# Tuning a minibinder against a Frankia tetratricopeptide repeat protein

The starting design was a 92-residue minibinder that laid two helices against a tetratricopeptide repeat protein from Frankia sp. CiP3. Every structure and outcome here was computed rather than measured, with each effect judged by comparing how a structure prediction model rated the interfaces.

Target sequence, possibly one domain of the protein: GDVETAYEIDRESFEVFRRSLGSDHPSTLACAVNLASELYAQGEFQAAHDRDVDILARSKQTSGEEHPATLVCSANLAMDLRALGRTEEAGRLHASTITQMDQTLGVEHPATRAAAGWVRSNCDIDPLPL

Starting binder: SLKKSFLPTLNQLLSILQQEFDELKNGSAAGLAQLVKNTEEAKEEALEAFEKYFGDDTGPDSPSQNKQMEEWAENMDELIKKIKEAEAKLAN

Predicted complex (target, then binder):
Amino acid sequence: GDVETAYEIDRESFEVFRRSLGSDHPSTLACAVNLASELYAQGEFQAAHDRDVDILARSKQTSGEEHPATLVCSANLAMDLRALGRTEEAGRLHASTITQMDQTLGVEHPATRAAAGWVRSNCDIDPLPL
Amino acid sequence: SLKKSFLPTLNQLLSILQQEFDELKNGSAAGLAQLVKNTEEAKEEALEAFEKYFGDDTGPDSPSQNKQMEEWAENMDELIKKIKEAEAKLAN
């Protein structure tokens, strides 16, 4: 299907997870990451940013700052900031995040490579491989 | 894979809810009652979404997808039944 149809299906999946597992569950957060990336792809950068801020805060609290899902969200947030014209803030967050991804996931990990190239990563419903 | 389809996602949810039940089954009746409510509402929302996005699908995969959705819904009903039974035991 097209981008709008995929977004609607992903939104429904997110709502089903949120209703059953709660907003803080890692699997719900994985759905939310994918939803934010779809908003970004549509050019809805403020909406993607607002979701990624919330996701990052919840992921840090639930899984910790070094967890792969948290690091992916942090990289995605840097991309949101850049798209919104907040270039210096984006650069600082991106550099810090890439350093952490190199150490935790490794430089060859697909998520690290995507983030280094300023490309958003989606998450599986399960946590990202480590 | 970075992409997910709706039906495999629902099967993952079922597995996660079973784990939640296993952790709660000897806890409190109130916790189990909330799990029943959440599980029933998730089932209904998922069925409505499936009908909305796939209800008119007549492609070659449609019969298999309909069967998988029916089986998922039956498994959700079985889980709900188990949760209600555990809730009833704790309430006494």

The binder's first helix covered a hydrophobic strip. Its Phe6 rested on target Ile9, while its Thr9, Leu13, Ile16 and Leu17 gathered around target Phe17 and Leu21. Binder Lys4 formed a salt bridge with target Asp124. On the second helix, Asn38 lay against target Ser20, Ala49 and Tyr53 met target Glu12, and Glu45 sat near the like charges of target Glu12 and Glu15.

Each mutant was built on, and compared with, the best design so far, called the parent. All mutations were in the binder.

## Around target Val16, Phe17 and Leu21

The first mutant changed leucine 17 to alanine and alanine 42 to isoleucine, and predicted affinity fell. In the parent, Leu17 covered target Ser20 and Leu21, while Ala42 just grazed target Val16 and Ser20. The model could not place the mutant reliably. Lost hydrophobic cover at one position or crowding at the other may have been responsible.

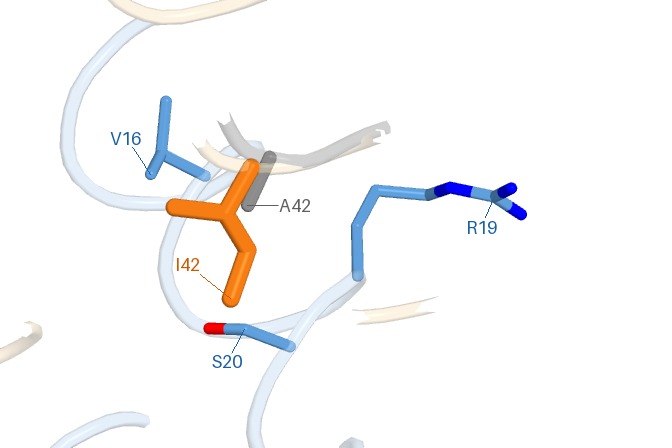
Alanine 42 to isoleucine, with the mutant laid onto the parent's pose, showing the old side chain in gray, the new one in orange and target Val16, Arg19 and Ser20 in blue. Here and below, any dashes link polar atoms that lie close in one sampled model; the discussion ignores those that don't recur across predictions.

With glutamine 12 to isoleucine and isoleucine 16 to alanine, predicted affinity rose. Binder Gln12 had only brushed target Ile125 and Asp126, whereas Ile12 settled against target Phe17 and Ile125. The smaller Ala16 gave up target Phe17 but kept Leu21. Elsewhere, binder Leu2 reached target Ala6, binder Lys52 formed a salt bridge with target Glu12, and binder Glu45 left target Val16. These scattered changes suggested that the binder had reseated itself, though neither mutation could be credited alone. This mutant became the parent.

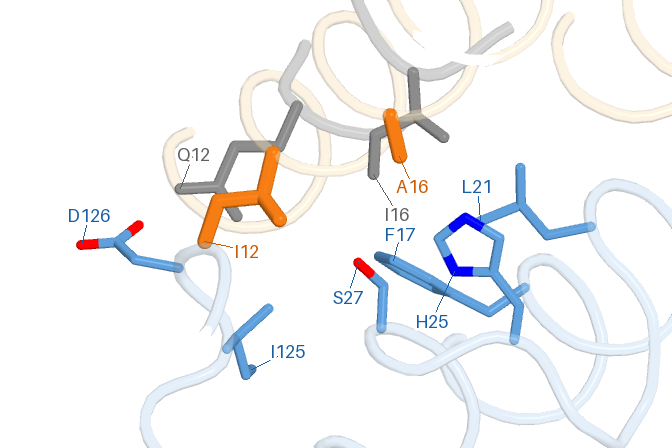
Isoleucine 16 to alanine and glutamine 12 to isoleucine, near target Phe17, Leu21, Ile125 and Asp126.

Changing glutamate 20 to tyrosine and alanine 30 to serine made the design far less likely to bind, by the model. Binder Glu20 had hydrogen-bonded to target His25, and binder Ala30 had no lasting contact with the target. No dependable pose emerged for the mutant. The aromatic ring may have fitted poorly, or the serine may have disturbed the second helix.

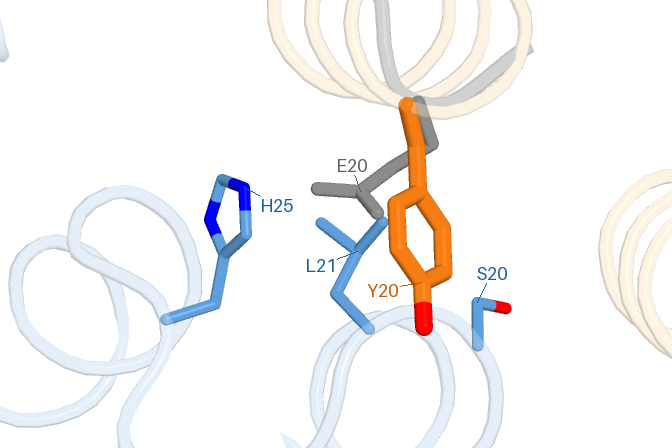
Glutamate 20 to tyrosine, beside target Ser20, Leu21 and His25.

Alanine 46 to serine, on its own, had a positive predicted effect. The alanine had made no consistent contact, and the serine lightly touched target Val16. Serine adds only a hydroxyl group, and so faint a contact did not explain the gain. Ser46 was carried forward.

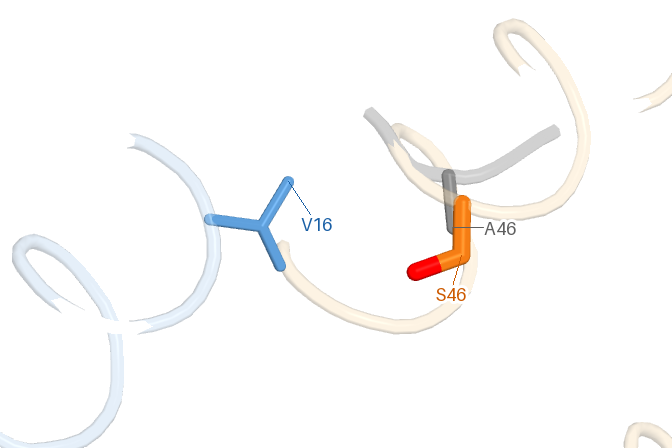
Alanine 46 to serine, next to target Val16.

## The hydrophobic face of the first helix

A mutant combining leucine 13 to tyrosine with alanine 16 to tyrosine was predicted to bind much worse. In the parent, Leu13 lay on target Phe17 and Leu21, and Ala16 also touched Leu21. The mutant's position on the target was uncertain. Two large rings a helical turn apart probably needed more room than this patch offered.

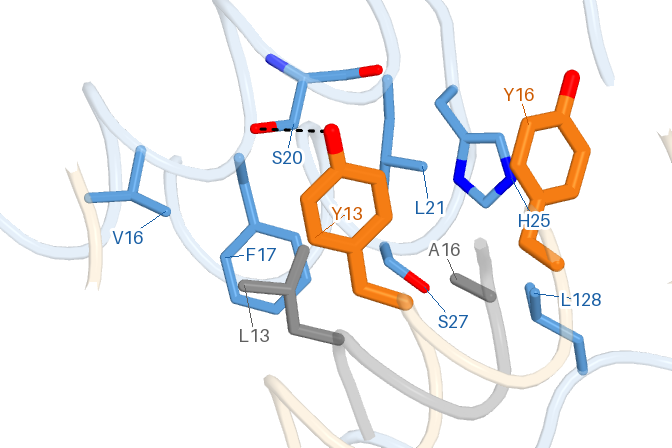
Leucine 13 and alanine 16, each changed to tyrosine, with target Phe17, Leu21, His25 and Leu128.

Predicted affinity fell sharply for isoleucine 12 to leucine together with leucine 17 to valine. Binder Ile12 had contacted target Phe17, Ile125 and Asp126, and binder Leu17 had leaned on target Leu21. The model found no convincing arrangement afterwards. Both mutations preserved hydrophobic character, so shape may have mattered: valine, for example, is shorter than leucine and less comfortable in a helix.

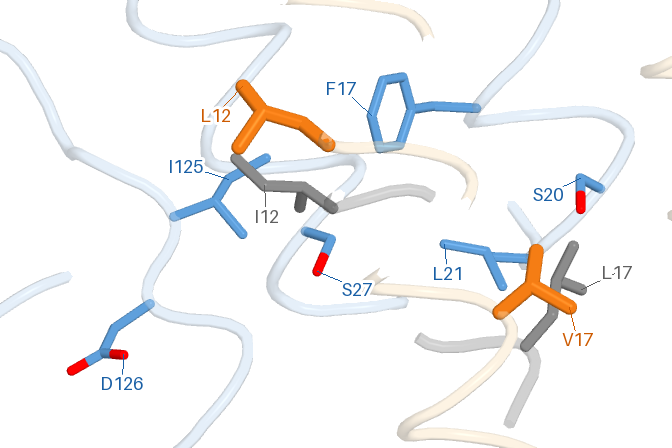
Isoleucine 12 to leucine and leucine 17 to valine, with target Phe17, Leu21, Ile125 and Asp126.

Leucine 13 to tryptophan, paired with alanine 16 to tyrosine, had a strongly negative predicted effect. The parent's packing on target Phe17 and Leu21 gave way to a complex too uncertain to interpret. Excess bulk was again plausible, but because both aromatic pairs included Tyr16, the role of binder position 13 remained unresolved.

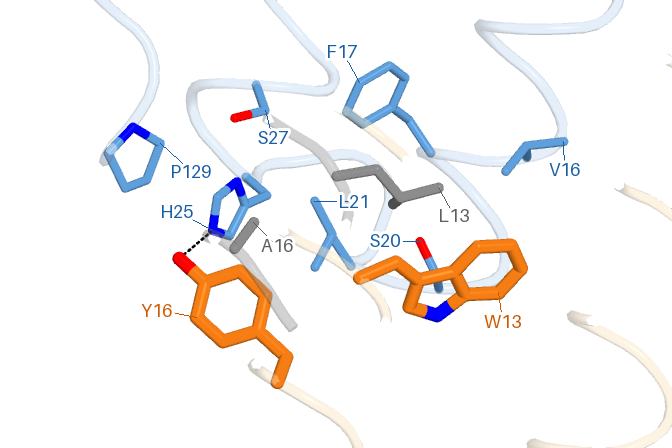
Leucine 13 to tryptophan and alanine 16 to tyrosine, with target Phe17, Leu21, His25 and Pro129.

The next mutant carried leucine 2 to isoleucine and leucine 13 to methionine, and the model rated it far less likely to bind. Binder Leu2 had spanned target Thr5, Ala6 and Ile9, while binder Leu13 covered target Phe17 and Leu21. Isoleucine branches closer to the backbone than leucine, and methionine is longer and more flexible. Either could have loosened the fit, but there was no trustworthy pose in which to check.

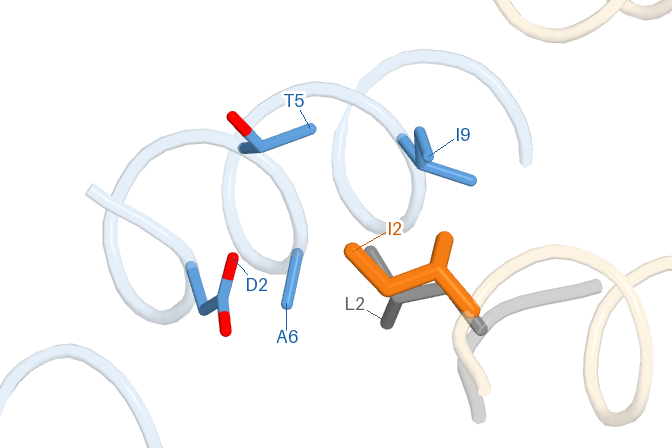
Leucine 2 to isoleucine, near target Asp2, Thr5, Ala6 and Ile9.

## Along the target helix from Ile9 to Ser20

Mutating phenylalanine 6 to histidine and tyrosine 53 to arginine lowered predicted affinity. Both new side chains still lay against target Ile9. Binder Tyr53 had packed against target Glu12 and hydrogen-bonded to it. Arg53 formed a salt bridge there instead, while binder Lys52 lost its own bridge to that glutamate. One ion pair thus replaced another, and the more polar side chains may have been poorer partners for target Ile9.

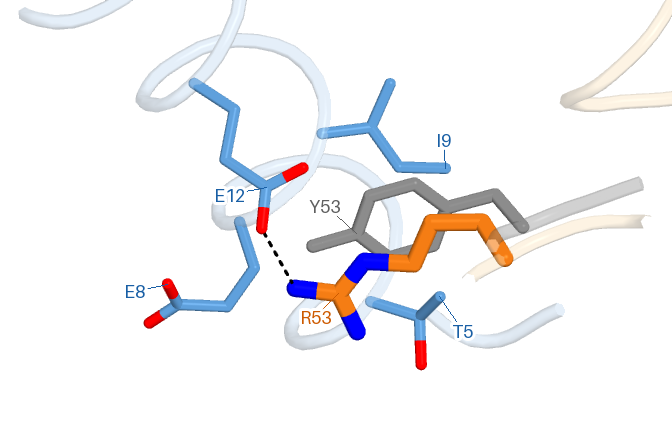
Tyrosine 53 to arginine, facing target Thr5, Glu8, Ile9 and Glu12.

Isoleucine 12 to glutamine, combined with alanine 49 to isoleucine, gave a mutant predicted to bind better. Binder Gln12, the starting residue, kept contact with target Phe17 but released Ile125 and Asp126. Where binder Ala49 had scarcely reached target Glu12, Ile49 packed against it. A glutamate has a short hydrocarbon stem that a nonpolar side chain can cover, which may have helped, although the two mutations were not separated. Both passed into the new parent.

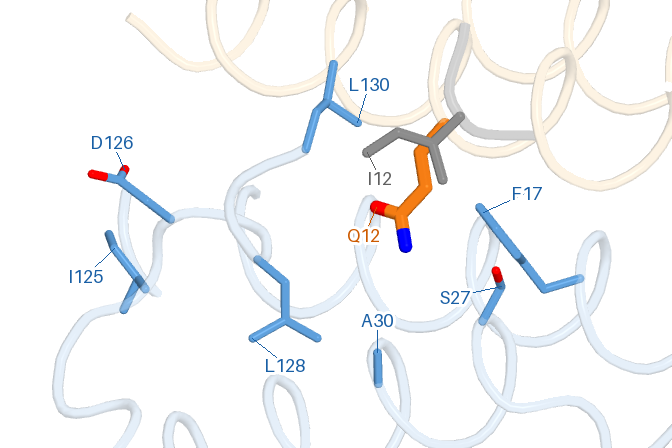
Isoleucine 12 to glutamine, with target Phe17, Ile125 and Asp126 among the surrounding residues.

When asparagine 38 to aspartate was joined by alanine 42 to threonine, predicted affinity dropped steeply. Binder Asn38 had rested on target Ser20 and hydrogen-bonded to its backbone, but Asp38 only skimmed target Arg19 and Ser20. Aspartate lacks asparagine's hydrogen-bond donor, a possible reason for the lost bond. Binder Thr42 gained packing on target Val16 and a hydrogen bond to target Ser20, a reminder that new contacts do not guarantee a better prediction.

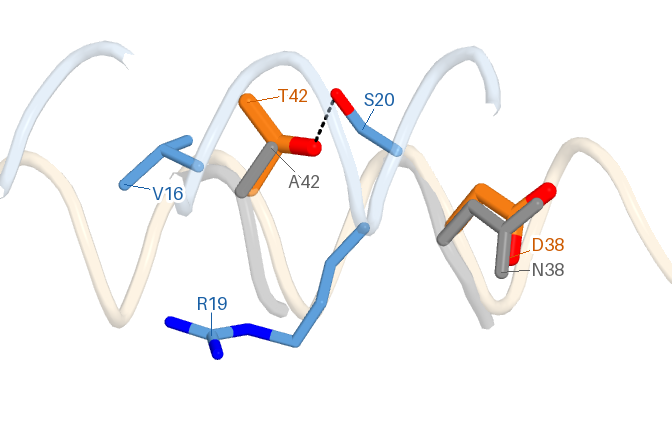
Alanine 42 to threonine and asparagine 38 to aspartate, opposite target Val16, Arg19 and Ser20.

## Near target His25 and Ser27

Alanine 16 to asparagine left predicted affinity about the same. Asn16 retained the contact with target Leu21, reached target His25 and hydrogen-bonded to target Ser27. Meanwhile, binder Glu20 lost its hydrogen bond to His25, so gains and losses may have cancelled. The parent kept Ala16.

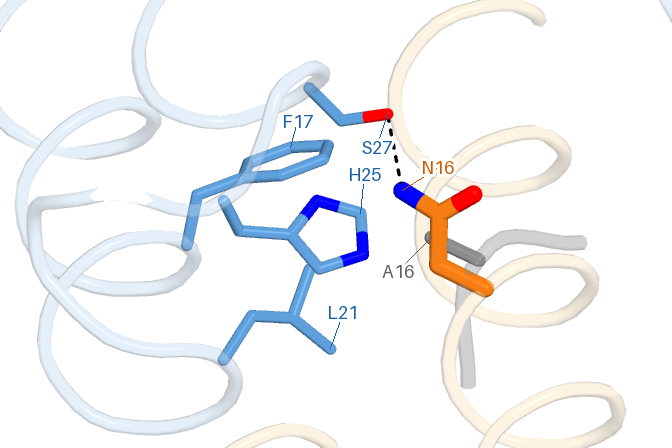
Alanine 16 to asparagine, among target Phe17, Leu21, His25 and Ser27.

The predicted effect of glutamate 20 to arginine plus lysine 52 to serine was roughly neutral. Binder position 20 exchanged its hydrogen bond to target His25 for one to the backbone of target Leu21. The short Ser52 lost the salt bridge with target Glu12. Either the new bond compensated, or the two original polar contacts contributed little. Neither mutation was retained.

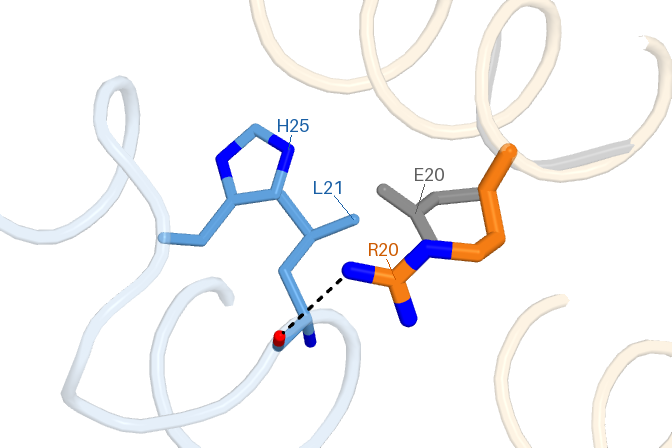
Glutamate 20 to arginine, beside target Leu21 and His25.

A mutant with serine 5 to arginine and glutamine 12 to threonine was about as likely to bind as the parent, by the model. Binder Ser5 had no regular partner, and Arg5 made only glancing contact with target Glu38. Binder Thr12 stayed on target Phe17 and added Ile125. These additions apparently counted for little, and the parent stood.

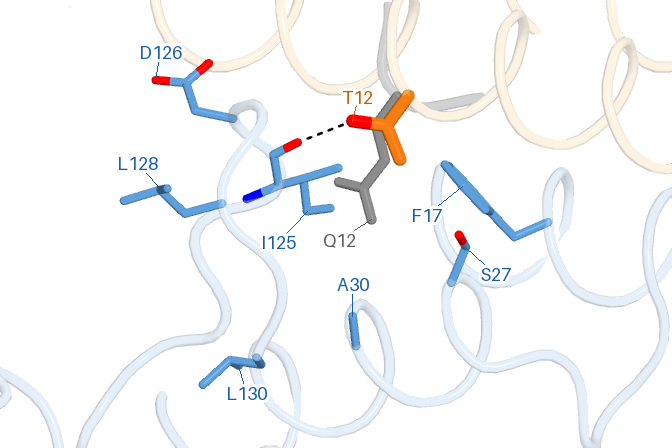
Glutamine 12 to threonine, near target Phe17, Ser27 and Ile125.

## The surface from target Glu12 to Leu21

Alanine 42 to tyrosine was predicted to bind far worse. The alanine had sat just within reach of target Val16 and Ser20, and with tyrosine the model no longer settled on a pose. This single mutation suggested that the light contact marked a tight gap with no room for a ring. The earlier isoleucine and threonine mutants fitted that reading, though each had carried a second mutation.

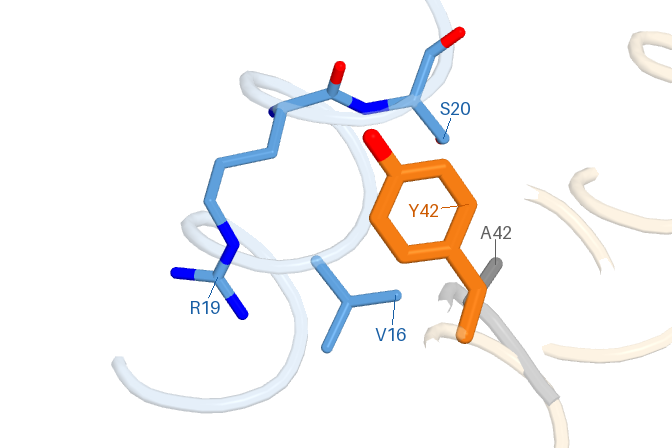
Alanine 42 to tyrosine, opposite target Val16, Arg19 and Ser20.

Predicted affinity hardly moved with glutamate 20 to leucine. Leu20 could not keep the hydrogen bond to target His25 and merely brushed target Ser20 and Leu21. Binder Leu13 picked up contact with target Leu21, while binder Asn38 lost its bond to the backbone of target Ser20. Neither hydrogen bond therefore seemed indispensable, so the earlier fall with Asp38 and Thr42 probably involved more than a missing bond. Glu20 stayed.

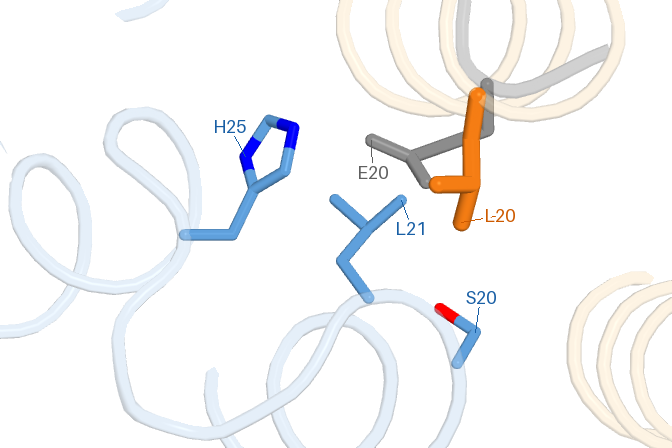
Glutamate 20 to leucine, with target Ser20, Leu21 and His25.

Isoleucine 49 to proline had a large negative predicted effect. Ile49 had packed against target Glu12, which Pro49 hardly reached. Alanine had been tolerated here with similarly light contact, so the likelier cause was proline's backbone, which lacks the amide hydrogen that holds a helix together.

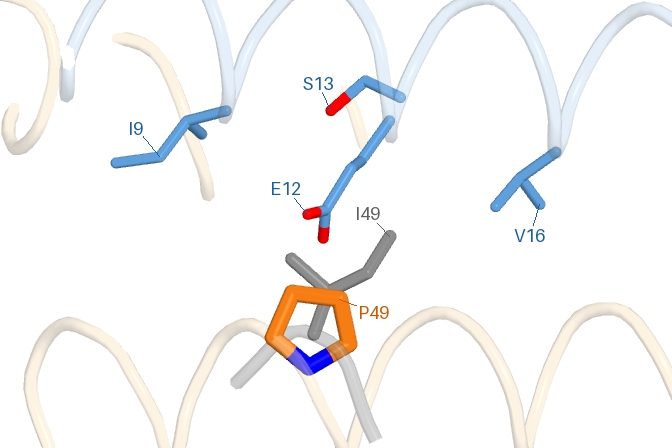
Isoleucine 49 to proline, facing target Ile9, Glu12, Ser13 and Val16.

With threonine 39 to valine and glutamate 45 to aspartate, the design was predicted to bind about as well as the parent. Neither residue at binder position 39 engaged the target steadily. Asp45 preserved the salt bridge that Glu45 made with target Arg19, and binder Glu41 added another to the same arginine. Surface ion pairs compete with water, which may explain the lack of benefit. The mutations were not kept.

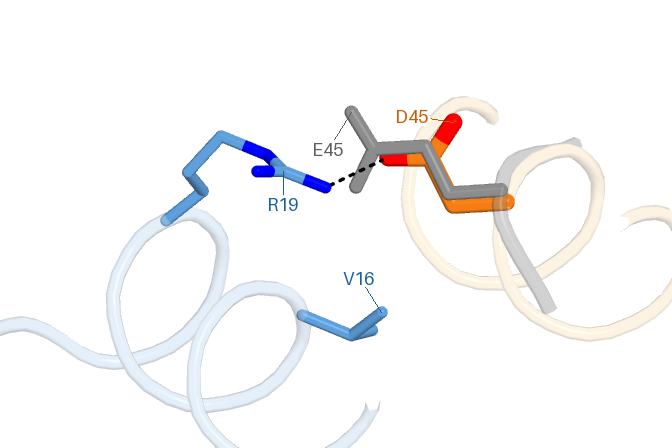
Glutamate 45 to aspartate, near target Val16 and Arg19.

## The whole interface

The best design was the mutant that restored Gln12 and introduced Ile49, and it was predicted to bind far better than the start, with a confidently modelled interface. Its net mutations were isoleucine 16 to alanine, alanine 46 to serine and alanine 49 to isoleucine.

Final binder: SLKKSFLPTLNQLLSALQQEFDELKNGSAAGLAQLVKNTEEAKEESLEIFEKYFGDDTGPDSPSQNKQMEEWAENMDELIKKIKEAEAKLAN

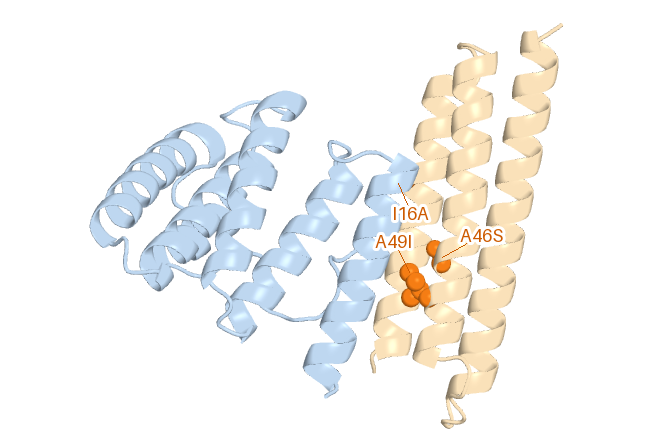
The final complex, with the target in pale blue, the binder in pale orange and the side chains that differ from the start as orange spheres.

On the first helix, the predictions favored a closely fitted, largely nonpolar face. Binder Leu2 and Phe6 covered target Ile9; binder Thr9, Gln12 and Leu13 met target Phe17; and binder Ala16 and Leu17 lay on target Leu21. Every mutant that replaced Leu13 or Leu17 was predicted to bind worse, although neither was changed alone. Binder position 16 accepted alanine or asparagine, and position 20 accepted glutamate, leucine or, alongside a second mutation, arginine.

On the second helix, they favored neutral Asn38 against target Ser20, small Ala42 and Ser46 near target Val16, and the larger Ile49 and Tyr53 over target Glu12, with binder Tyr53 and Phe54 also covering target Ile9. An acid at binder position 45 paired with target Arg19, and binder Lys52 paired with target Glu12, but extra polar contacts brought no clear predicted gain. The changes to avoid, by the model, were paired aromatic rings at binder positions 13 and 16, polar replacements for Phe6 and Tyr53 together, bulk at position 42 and proline at position 49.